Researcher: The target is the ascorbate-specific PTS system EIIA component from Lacticaseibacillus zeae. Its site spans helices and loops, with both hydrophobic and charged side chains.

The target sequence: MLGELVTPEMVQLTDRKMNWKEAIRFAAQPLKNFGFIESRYIDAMIEEVEQYGAFIHIGKGIAMPHARPEDGALKVGISILKVANPVLLLGQKEHAVTFFICLSAIDDTTHLKVLAELATFLSDEPSLNRLLAAKSKDEIISLLSRGGD

The starting design, a 76-residue minibinder: MSKEAKELLKEILKLMKELAKKDPDNRGFVIFQIRDFAENFDLEAAKEEGEEYLKKGQTEEDVEEYADEVIELIEQ

This is the structural model for those sequences.
């Protein structure tokens, strides 16, 4: 359930302007600070984008950075960053993002449940539009909690 | 892999096929995720196939065929 994984300390909103590498590091920082990932997991996220392109863009301005568990995932967790200033993944206009959802997963079942809930949420256009318009941590957490219903 | 994980994976692959239909820009994400599933289940040939799709432009049919192939292999 997404709502159980998303806590207030894992959600950030900022008007800071960042390039895509800075944004991924900023978005993942709460997971590192609270011991959910090692710093090399963040490096692995960035390396995957450099190797495979902007594949973390899951549509509608949302990116989902993640890496393999062996790259330093320690606990199952989610961190979220909403940026006021869109970030261009790899500098590419077609991959402008305003929402980062960083996932750390250590087992197959939990990883799959999170992906299933996220995919369901993204398929519901009204819910997606409300998420993209959210202006506070509490609003983001509330919207993602309802996506699990 | 557990029975629960197989059922969840099948539901995810169905959702991802629908997600890929809505926005061509997420086809790369969907292919990459299926390729990652193949790697996690030691399906080396399917992993390599997904990497080939990532090098090319992806069609909706590519996503559907690849997803169905991985589902079939996992159920073996």
């Amino acid at each position: 359930m997404l709502g159980e994984l998303v806590t207030p300390e894992m959600v950030q909103l900022t008007d800071r302007k960042m390039n895509w590498k800075e944004a991924i590091r900023f978005a993942a920082q709460p997971l590192k600070n609270f011991g959910f990932i090692e710093s090399r997991y963040i490096d692995a996220m960035i390396e995957e984008v450099e190797q495979y392109g902007a594949f973390i863009h899951i549509g509608k301005g949302i990116a989902m950075p993640h890496a393999r568990p062996e790259d330093g995932a320690l606990k199952v967790g989610i961190s979220i960053l909403k940026v006021a200033n869109p970030v261009l993944l790899l500098g590419q206009k077609e991959h402008a993002v305003t929402f980062f959802i960083c996932l750390s997963a250590i087992d197959d079942t939990t990883h799959l449940k999170v992906l299933a809930e996220l995919a369901t949420f993204l398929s519901d256009e009204p819910s997606l539009n409300r998420l993209l318009a959210a202006k506070s941590k509490d609003e983001i957490i509330s919207l993602l909690s309802r996506g699990g219903d | 892999m557990s029975k629960e994980a197989k059922e969840l994976l099948k539901e995810i692959l169905k959702l991802m096929k629908e997600l890929a239909k809505k926005d061509p820009d997420n086809r790369g994400f969907v292919i990459f995720q299926i390729r990652d599933f193949a790697e996690n289940f030691d399906l080396e040939a399917a992993k390599e196939e997904g990497e080939e799709y990532l090098k090319k432009g992806q069609t909706e049919e590519d996503v559907e065929e690849y997803a169905d192939e991985v589902i079939e292999l996992i159920e073996q």

Modeller: Structures, and whether a mutation helps, hurts or preserves binding, are computed rather than measured. Initially, binder helix 1 lies along the target's Leu112, Lys113, Ala116 and Ala119, while helix 2 meets the target's Tyr52, Phe55, Ile58 and Met64. Each variant mutates the baseline, the best binder so far, and is compared with it.

Researcher: What happens with valine in place of Ile12, glutamine in place of Leu15, and tyrosine in place of both Phe29 and Leu54?

Modeller: Predicted affinity falls, so the baseline stays. All four original residues make hydrophobic contacts, Phe29 with the target's Phe55, Ile58 and Met64. Smaller or more polar replacements may fit less well, but the variant has no reliable pose to confirm this.

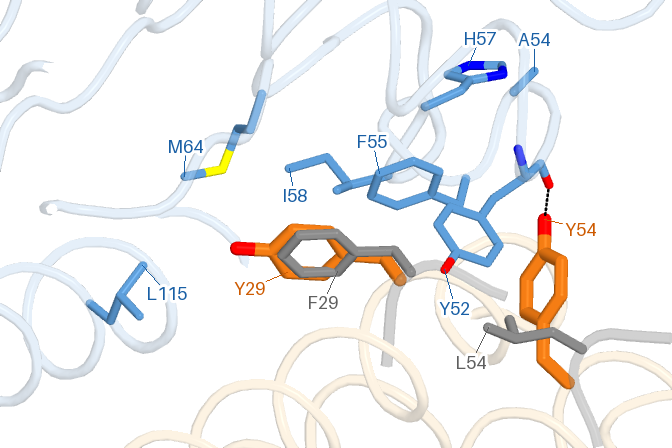
Tyrosines in place of Phe29 and Leu54 near target Tyr52, Phe55 and Ile58, with old side chains gray, new ones orange and target residues blue. Each close-up shows one of several predicted models, with close polar atoms joined by dashes; the text goes by what most predictions agree on, which may be fewer bonds.

Researcher: And leucine in place of Phe29, with tyrosine in place of Phe37?

Modeller: Predicted affinity decreases. Leucine removes an aromatic ring, and tyrosine adds a hydroxyl where Phe37 meets the target's Leu112 and Leu115. Either could matter, but the binder's placement is uncertain.

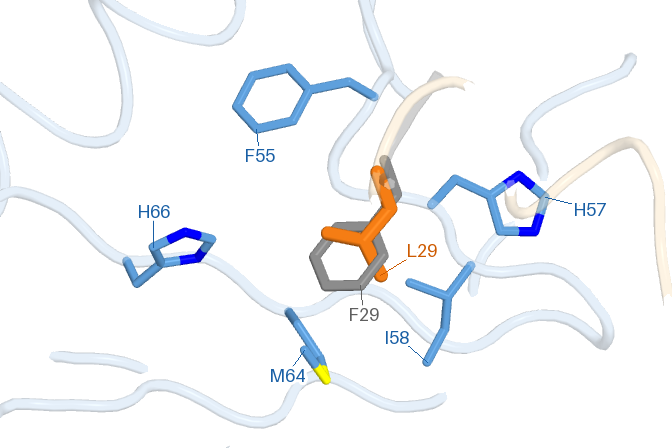
Leucine in place of Phe29, near target Phe55, Ile58 and Met64.

Researcher: What about isoleucine in place of Leu8, leucine in place of both Gly28 and Phe29, and phenylalanine in place of Gln33?

Modeller: Predicted affinity falls. Gly28 only grazes the target's Phe55, as Gln33 does its His66, His111 and Leu115. Larger residues might crowd them, though without a dependable pose that is conjecture.

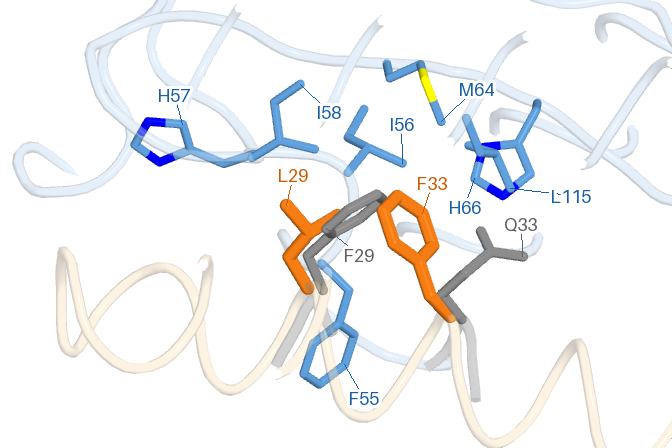
Leucine in place of Phe29 and phenylalanine in place of Gln33, overlaid on the baseline pose near target Phe55, His66 and Leu115.

Researcher: Isoleucine in place of Ser2, and glutamate in place of Leu8?

Modeller: Predicted affinity is about the same, and neither is kept. Position 2 has no lasting contact either way. Leu8 rests against the target's Leu112 and Lys113, whereas glutamate only brushes Lys113, suggesting that this packing is dispensable.

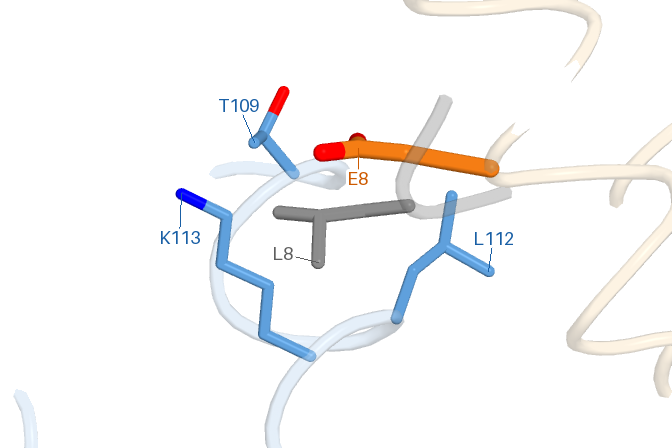
Glutamate in place of Leu8, near target Leu112 and Lys113.

Researcher: How does phenylalanine in place of Glu69 fare?

Modeller: Predicted affinity holds steady, and the baseline stands. Neither side chain engages the target from this position in helix 4.

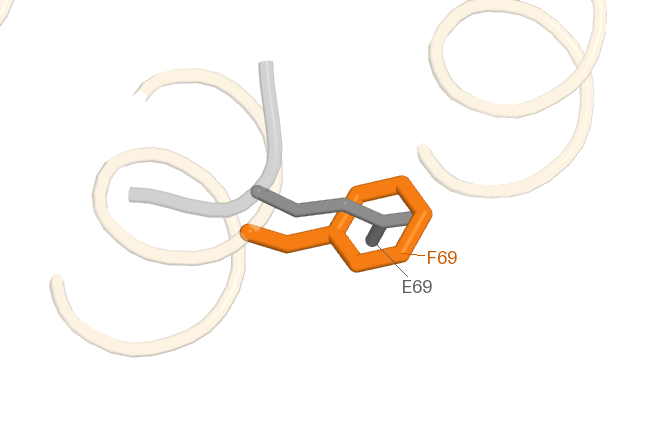
Phenylalanine in place of Glu69, with no target residue close enough to draw.

Researcher: What comes of glutamine in place of Ala5 and aspartate in place of Asn40?

Modeller: Predicted affinity rises sharply, making this the baseline. Where alanine hardly reaches, Gln5 hydrogen-bonds to the target's Thr109 and lies against Thr109 and Leu112. In helix 2, previously unengaged position 40 forms a salt bridge with the target's Arg68, despite the like charge of target Asp108 nearby. The binder's Asp36 also gains a hydrogen bond to target His66. Added reach and complementary charge may both help, but their shares cannot be separated.

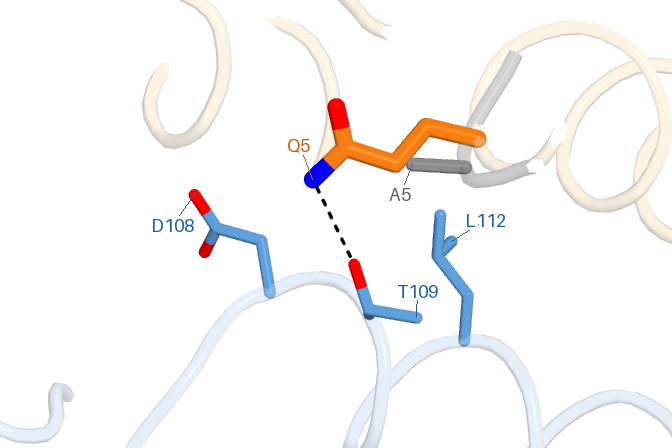
Glutamine in place of Ala5, near target Thr109 and Leu112.

Researcher: Now take leucine in place of Lys22, tyrosine in place of Asp23, serine in place of Asn26 and alanine in place of Gly28.

Modeller: Predicted affinity increases greatly, and all four carry forward. They cluster around the loop joining helices 1 and 2. Tyr23 reaches the target's Lys60 and Leu128 and hydrogen-bonds to its Leu122 backbone, where aspartate only skims its Gly59. Leu22 and Ser26 trade hydrogen bonds to the target backbone for packing against its Ser123 and Ile58, respectively, and Ala28 settles against its Phe55. Broader packing probably explains the group's gain.

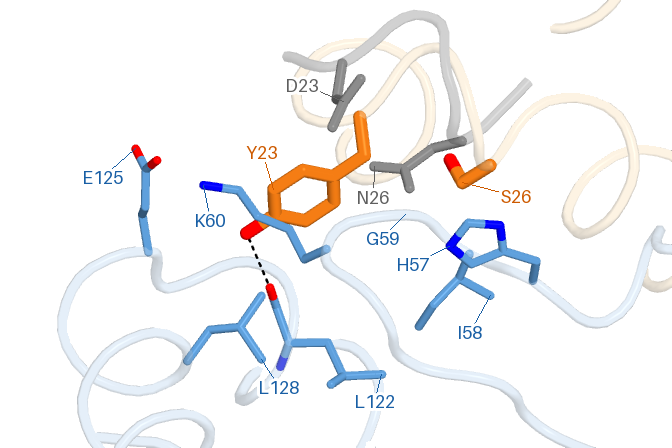
Tyrosine in place of Asp23 and serine in place of Asn26, near target Ile58, Lys60, Leu122 and Leu128.

Researcher: And isoleucine in place of Asp36?

Modeller: Predicted affinity falls steeply. From helix 2, Asp36 hydrogen-bonds to the target's His66 and forms a salt bridge with its Arg68. Isoleucine's side chain can do neither and scarcely meets them, so this spot appears to need a polar partner.

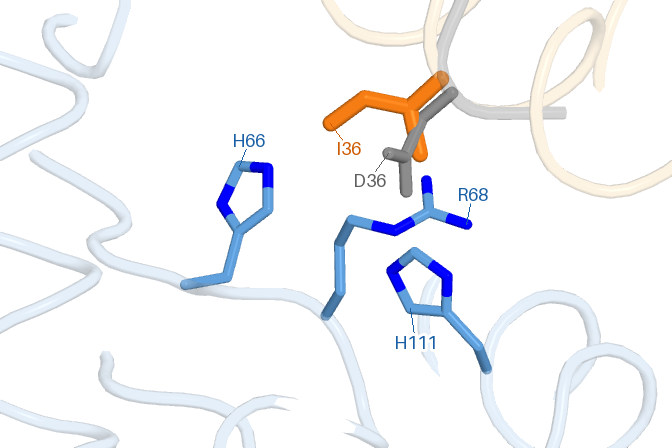
Isoleucine in place of Asp36, near target His66, Arg68 and His111.

Researcher: What about leucine in place of Ala28 with valine in place of Phe29?

Modeller: There is a large decrease in predicted affinity. Both still touch the target's Phe55, but position 29 loses its backbone hydrogen bond there and its contact with target Met64. Valine may be too short, or leucine too bulky beside it.

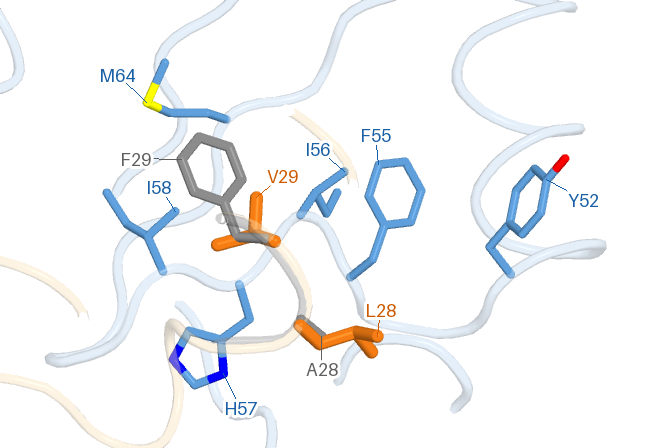
Leucine in place of Ala28 and valine in place of Phe29, near target Phe55, Ile58 and Met64.

Researcher: Methionine in place of Phe29, glutamate in place of Asp36 and tyrosine in place of Phe37?

Modeller: Predicted affinity falls far below the baseline. Met29 lacks the contact with target Met64. Glu36 keeps the salt bridge to target Arg68 but loses the hydrogen bond to target His66, while Tyr37 gains one to target His111. Charge alone may be insufficient at position 36, though any of the three could be responsible.

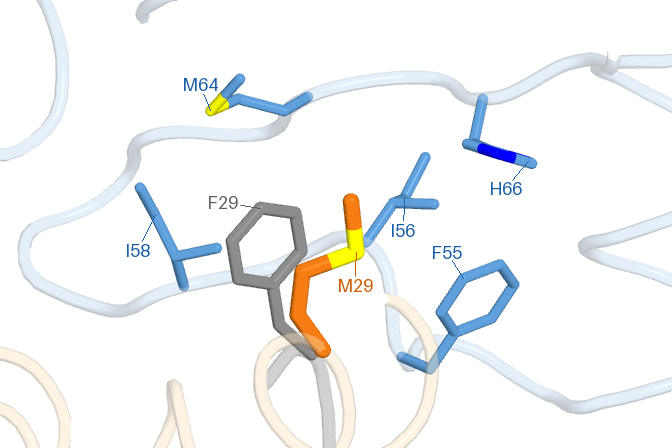
Methionine in place of Phe29, near target Phe55, Ile58 and Met64.

Researcher: What does phenylalanine in place of Leu22 do?

Modeller: Predicted affinity decreases sharply. At the end of helix 1, leucine rests on the target's Ser123, while phenylalanine finds no stable contact. The binder's Leu19 also loses target Leu122, so the ring may disturb the local fit.

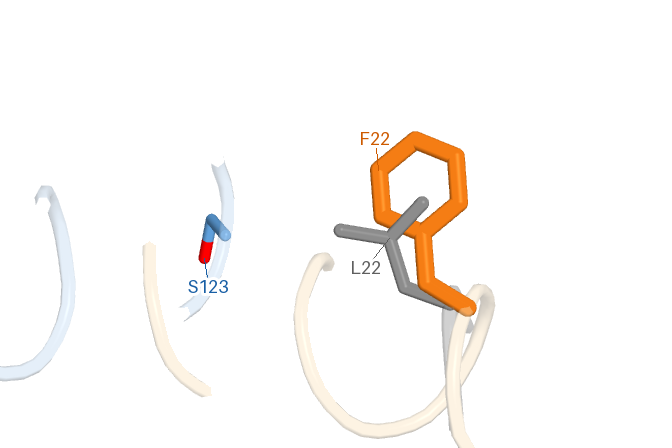
Phenylalanine in place of Leu22, near target Ser123.

Researcher: And leucine in place of Ile12?

Modeller: Predicted affinity rises, and this becomes the baseline. Leu12 keeps the target's Leu115 and Ala116 but gives up its Leu112, which the binder's Phe37 and Phe41 now contact. Leucine branches farther from the backbone and generally suits helices better, which may help helix 1 sit against this hydrophobic surface.

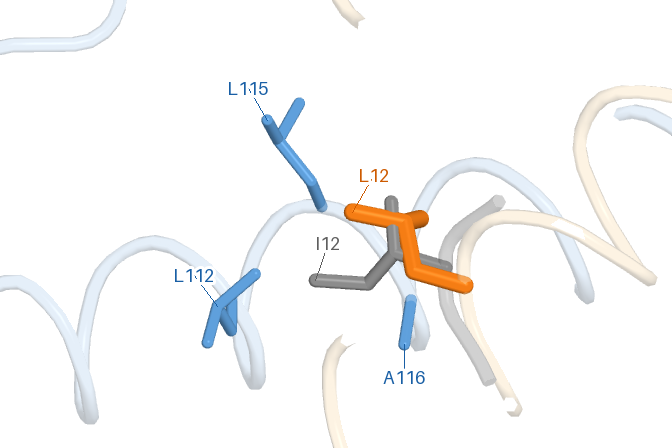
Leucine in place of Ile12, near target Leu112, Leu115 and Ala116.

Researcher: How about methionine in place of Leu15, lysine in place of Phe32 and tyrosine in place of Asp40?

Modeller: Predicted affinity falls substantially. Met15 retains target Ala116. Lys32 gains a salt bridge to target Glu48 but loses target His66, and Tyr40 exchanges the bridge to target Arg68 for a hydrogen bond to target Asp108. The binder's Asp36 also loses its bonds to His66 and Arg68, so disruption of that network plausibly outweighs the gains.

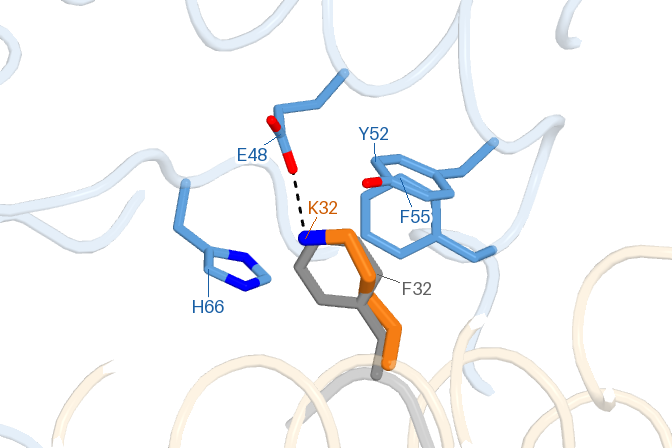
Lysine in place of Phe32, near target Glu48, Tyr52, Phe55 and His66.

Researcher: Isoleucine in place of Leu15, proline in place of Glu39 and glutamate in place of Asp40?

Modeller: The decrease in predicted affinity is large. Ile15 adds contact with target Ala119, but Pro39 loses target Arg68 and may distort helix 2. Glu40 still pairs with Arg68, yet approaches the target's negative Glu70 as well as Asp108. The hydrogen bond from binder Asp36 to target His66 again disappears.

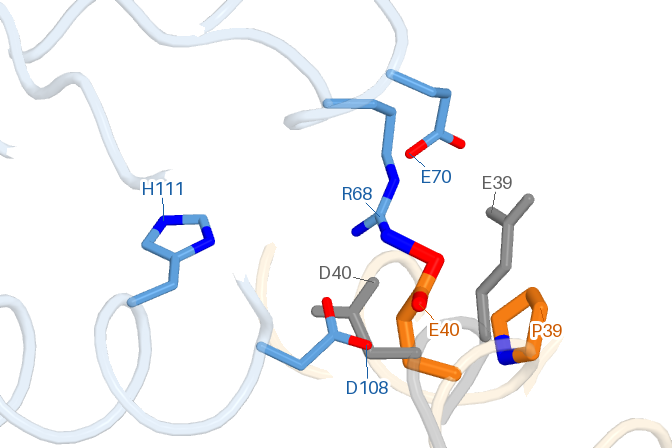
Proline in place of Glu39 and glutamate in place of Asp40, near target Arg68, Glu70 and Asp108.

Researcher: What happens with aspartate in place of Leu8?

Modeller: Predicted affinity is essentially unchanged, so leucine stays. Aspartate still touches the target's Leu112, though not its Lys113, and binder Gln5 loses its hydrogen bond to target Thr109. Position 8 again looks tolerant, and that bond may not be essential.

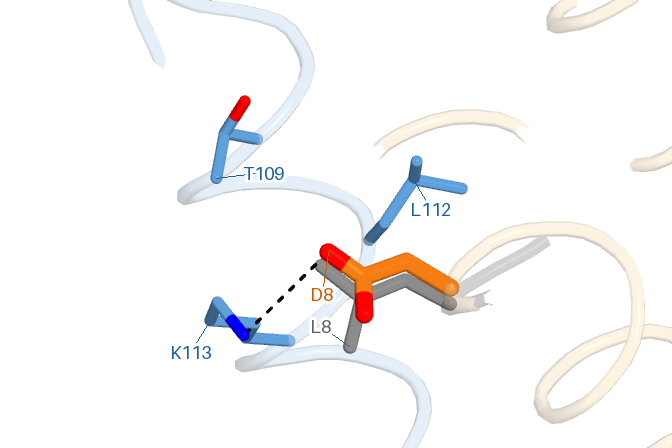
Aspartate in place of Leu8, near target Thr109, Leu112 and Lys113.

Researcher: And arginine in place of Glu39, lysine in place of Tyr53 and phenylalanine in place of Glu69?

Modeller: Predicted affinity increases, and all three join the baseline. Arg39 turns a like-charge encounter with the target's Glu70 into a salt bridge, although it lies beside the target's positive Arg68. Positions 53 and 69 have no persistent target contacts, so the bridge is a plausible explanation, but no variant isolates it.

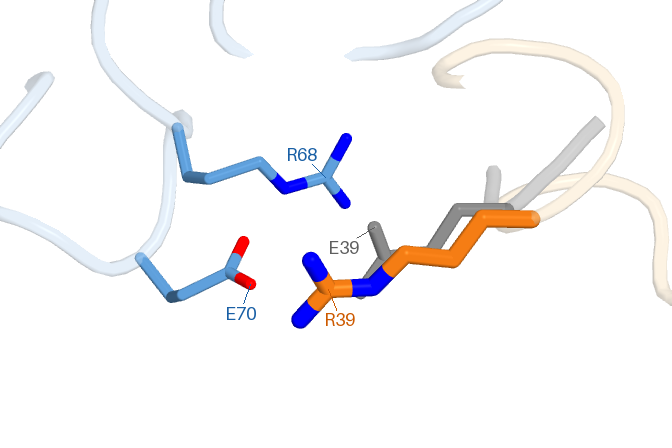
Arginine in place of Glu39, near target Arg68 and Glu70.

Researcher: What about leucine in place of Glu18?

Modeller: Predicted affinity stays level, and the mutation is not kept. From helix 1, leucine sits against the target's Ser123, which glutamate only grazes. Neighbouring binder residues gain contacts too, but the extra packing brings no evident benefit.

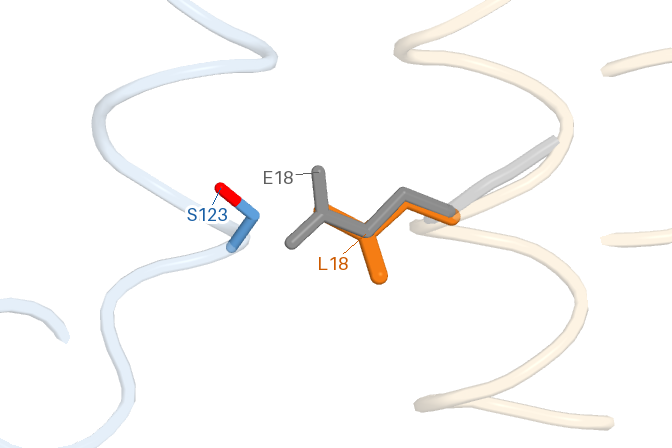
Leucine in place of Glu18, near target Ser123.

Researcher: Methionine in place of Leu9, alanine in place of Asp36, histidine in place of Arg39 and threonine in place of Asp40?

Modeller: Predicted affinity falls heavily. Met9 keeps target Leu112, but Ala36 and His39 disengage, and Thr40 retains only target Asp108. Losing the salt bridges to the target's Arg68 and Glu70, plus the hydrogen bond to its His66, is the likely cause.

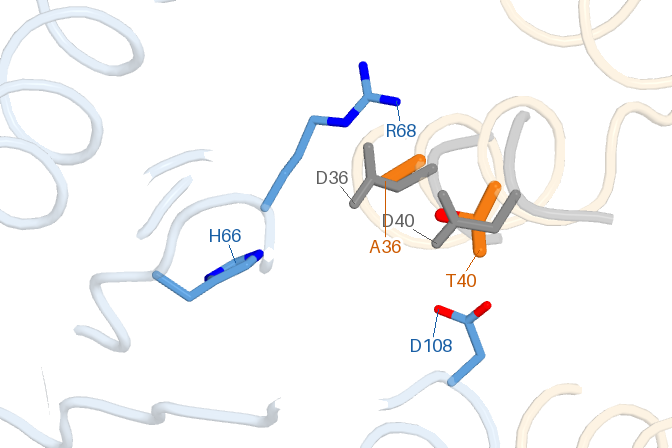
Alanine in place of Asp36 and threonine in place of Asp40, near target His66, Arg68 and Asp108.

Researcher: Which design is best overall?

Modeller: The baseline carrying Gln5, Leu12, Leu22, Tyr23, Ser26, Ala28, Arg39, Asp40, Lys53 and Phe69. Its predicted affinity is far above the starting design's, and its interface is modelled with confidence.

Its sequence: MSKEQKELLKELLKLMKELAKLYPDSRAFVIFQIRDFARDFDLEAAKEEGEEKLKKGQTEEDVEEYADFVIELIEQ

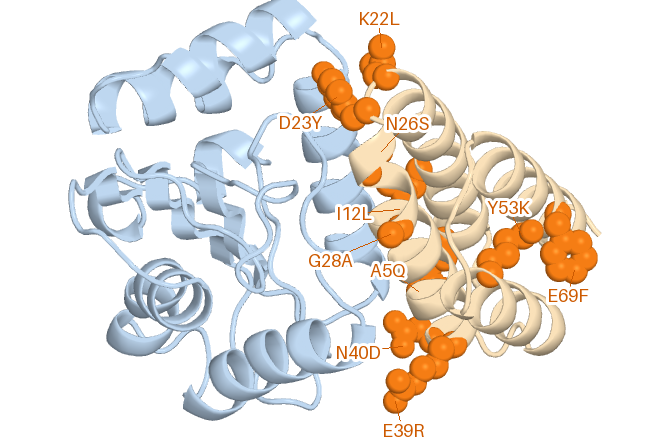
The final complex, with the target pale blue, the binder pale orange and side chains that differ from the start as orange spheres.

Researcher: So what does this target want from a binder?

Modeller: The predictions favor hydrophobic packing beside a precise charged network. On helix 1, they favor leucine at 12 against the target's Leu115 and Ala116, and leucine at 22 against its Ser123. On helix 2, phenylalanines at 29, 32 and 37 cover the target's Tyr52, Phe55, Ile58, Met64, Leu112 and Leu115.

Aspartate at 36, facing the target's His66 and Arg68, is the clearest polar preference. Aspartate at 40 and arginine at 39 extend that network, though their support comes from combined mutations, as does that for glutamine at 5, tyrosine at 23 and small residues at 26 and 28. Binder positions 2, 8, 18 and 69 appear more forgiving.

The predictions argue against a hydrophobic residue at 36 or phenylalanine at 22. They also suggest avoiding proline at 39 and keeping Phe29, since every variant replacing it has lower predicted affinity, albeit always alongside other mutations.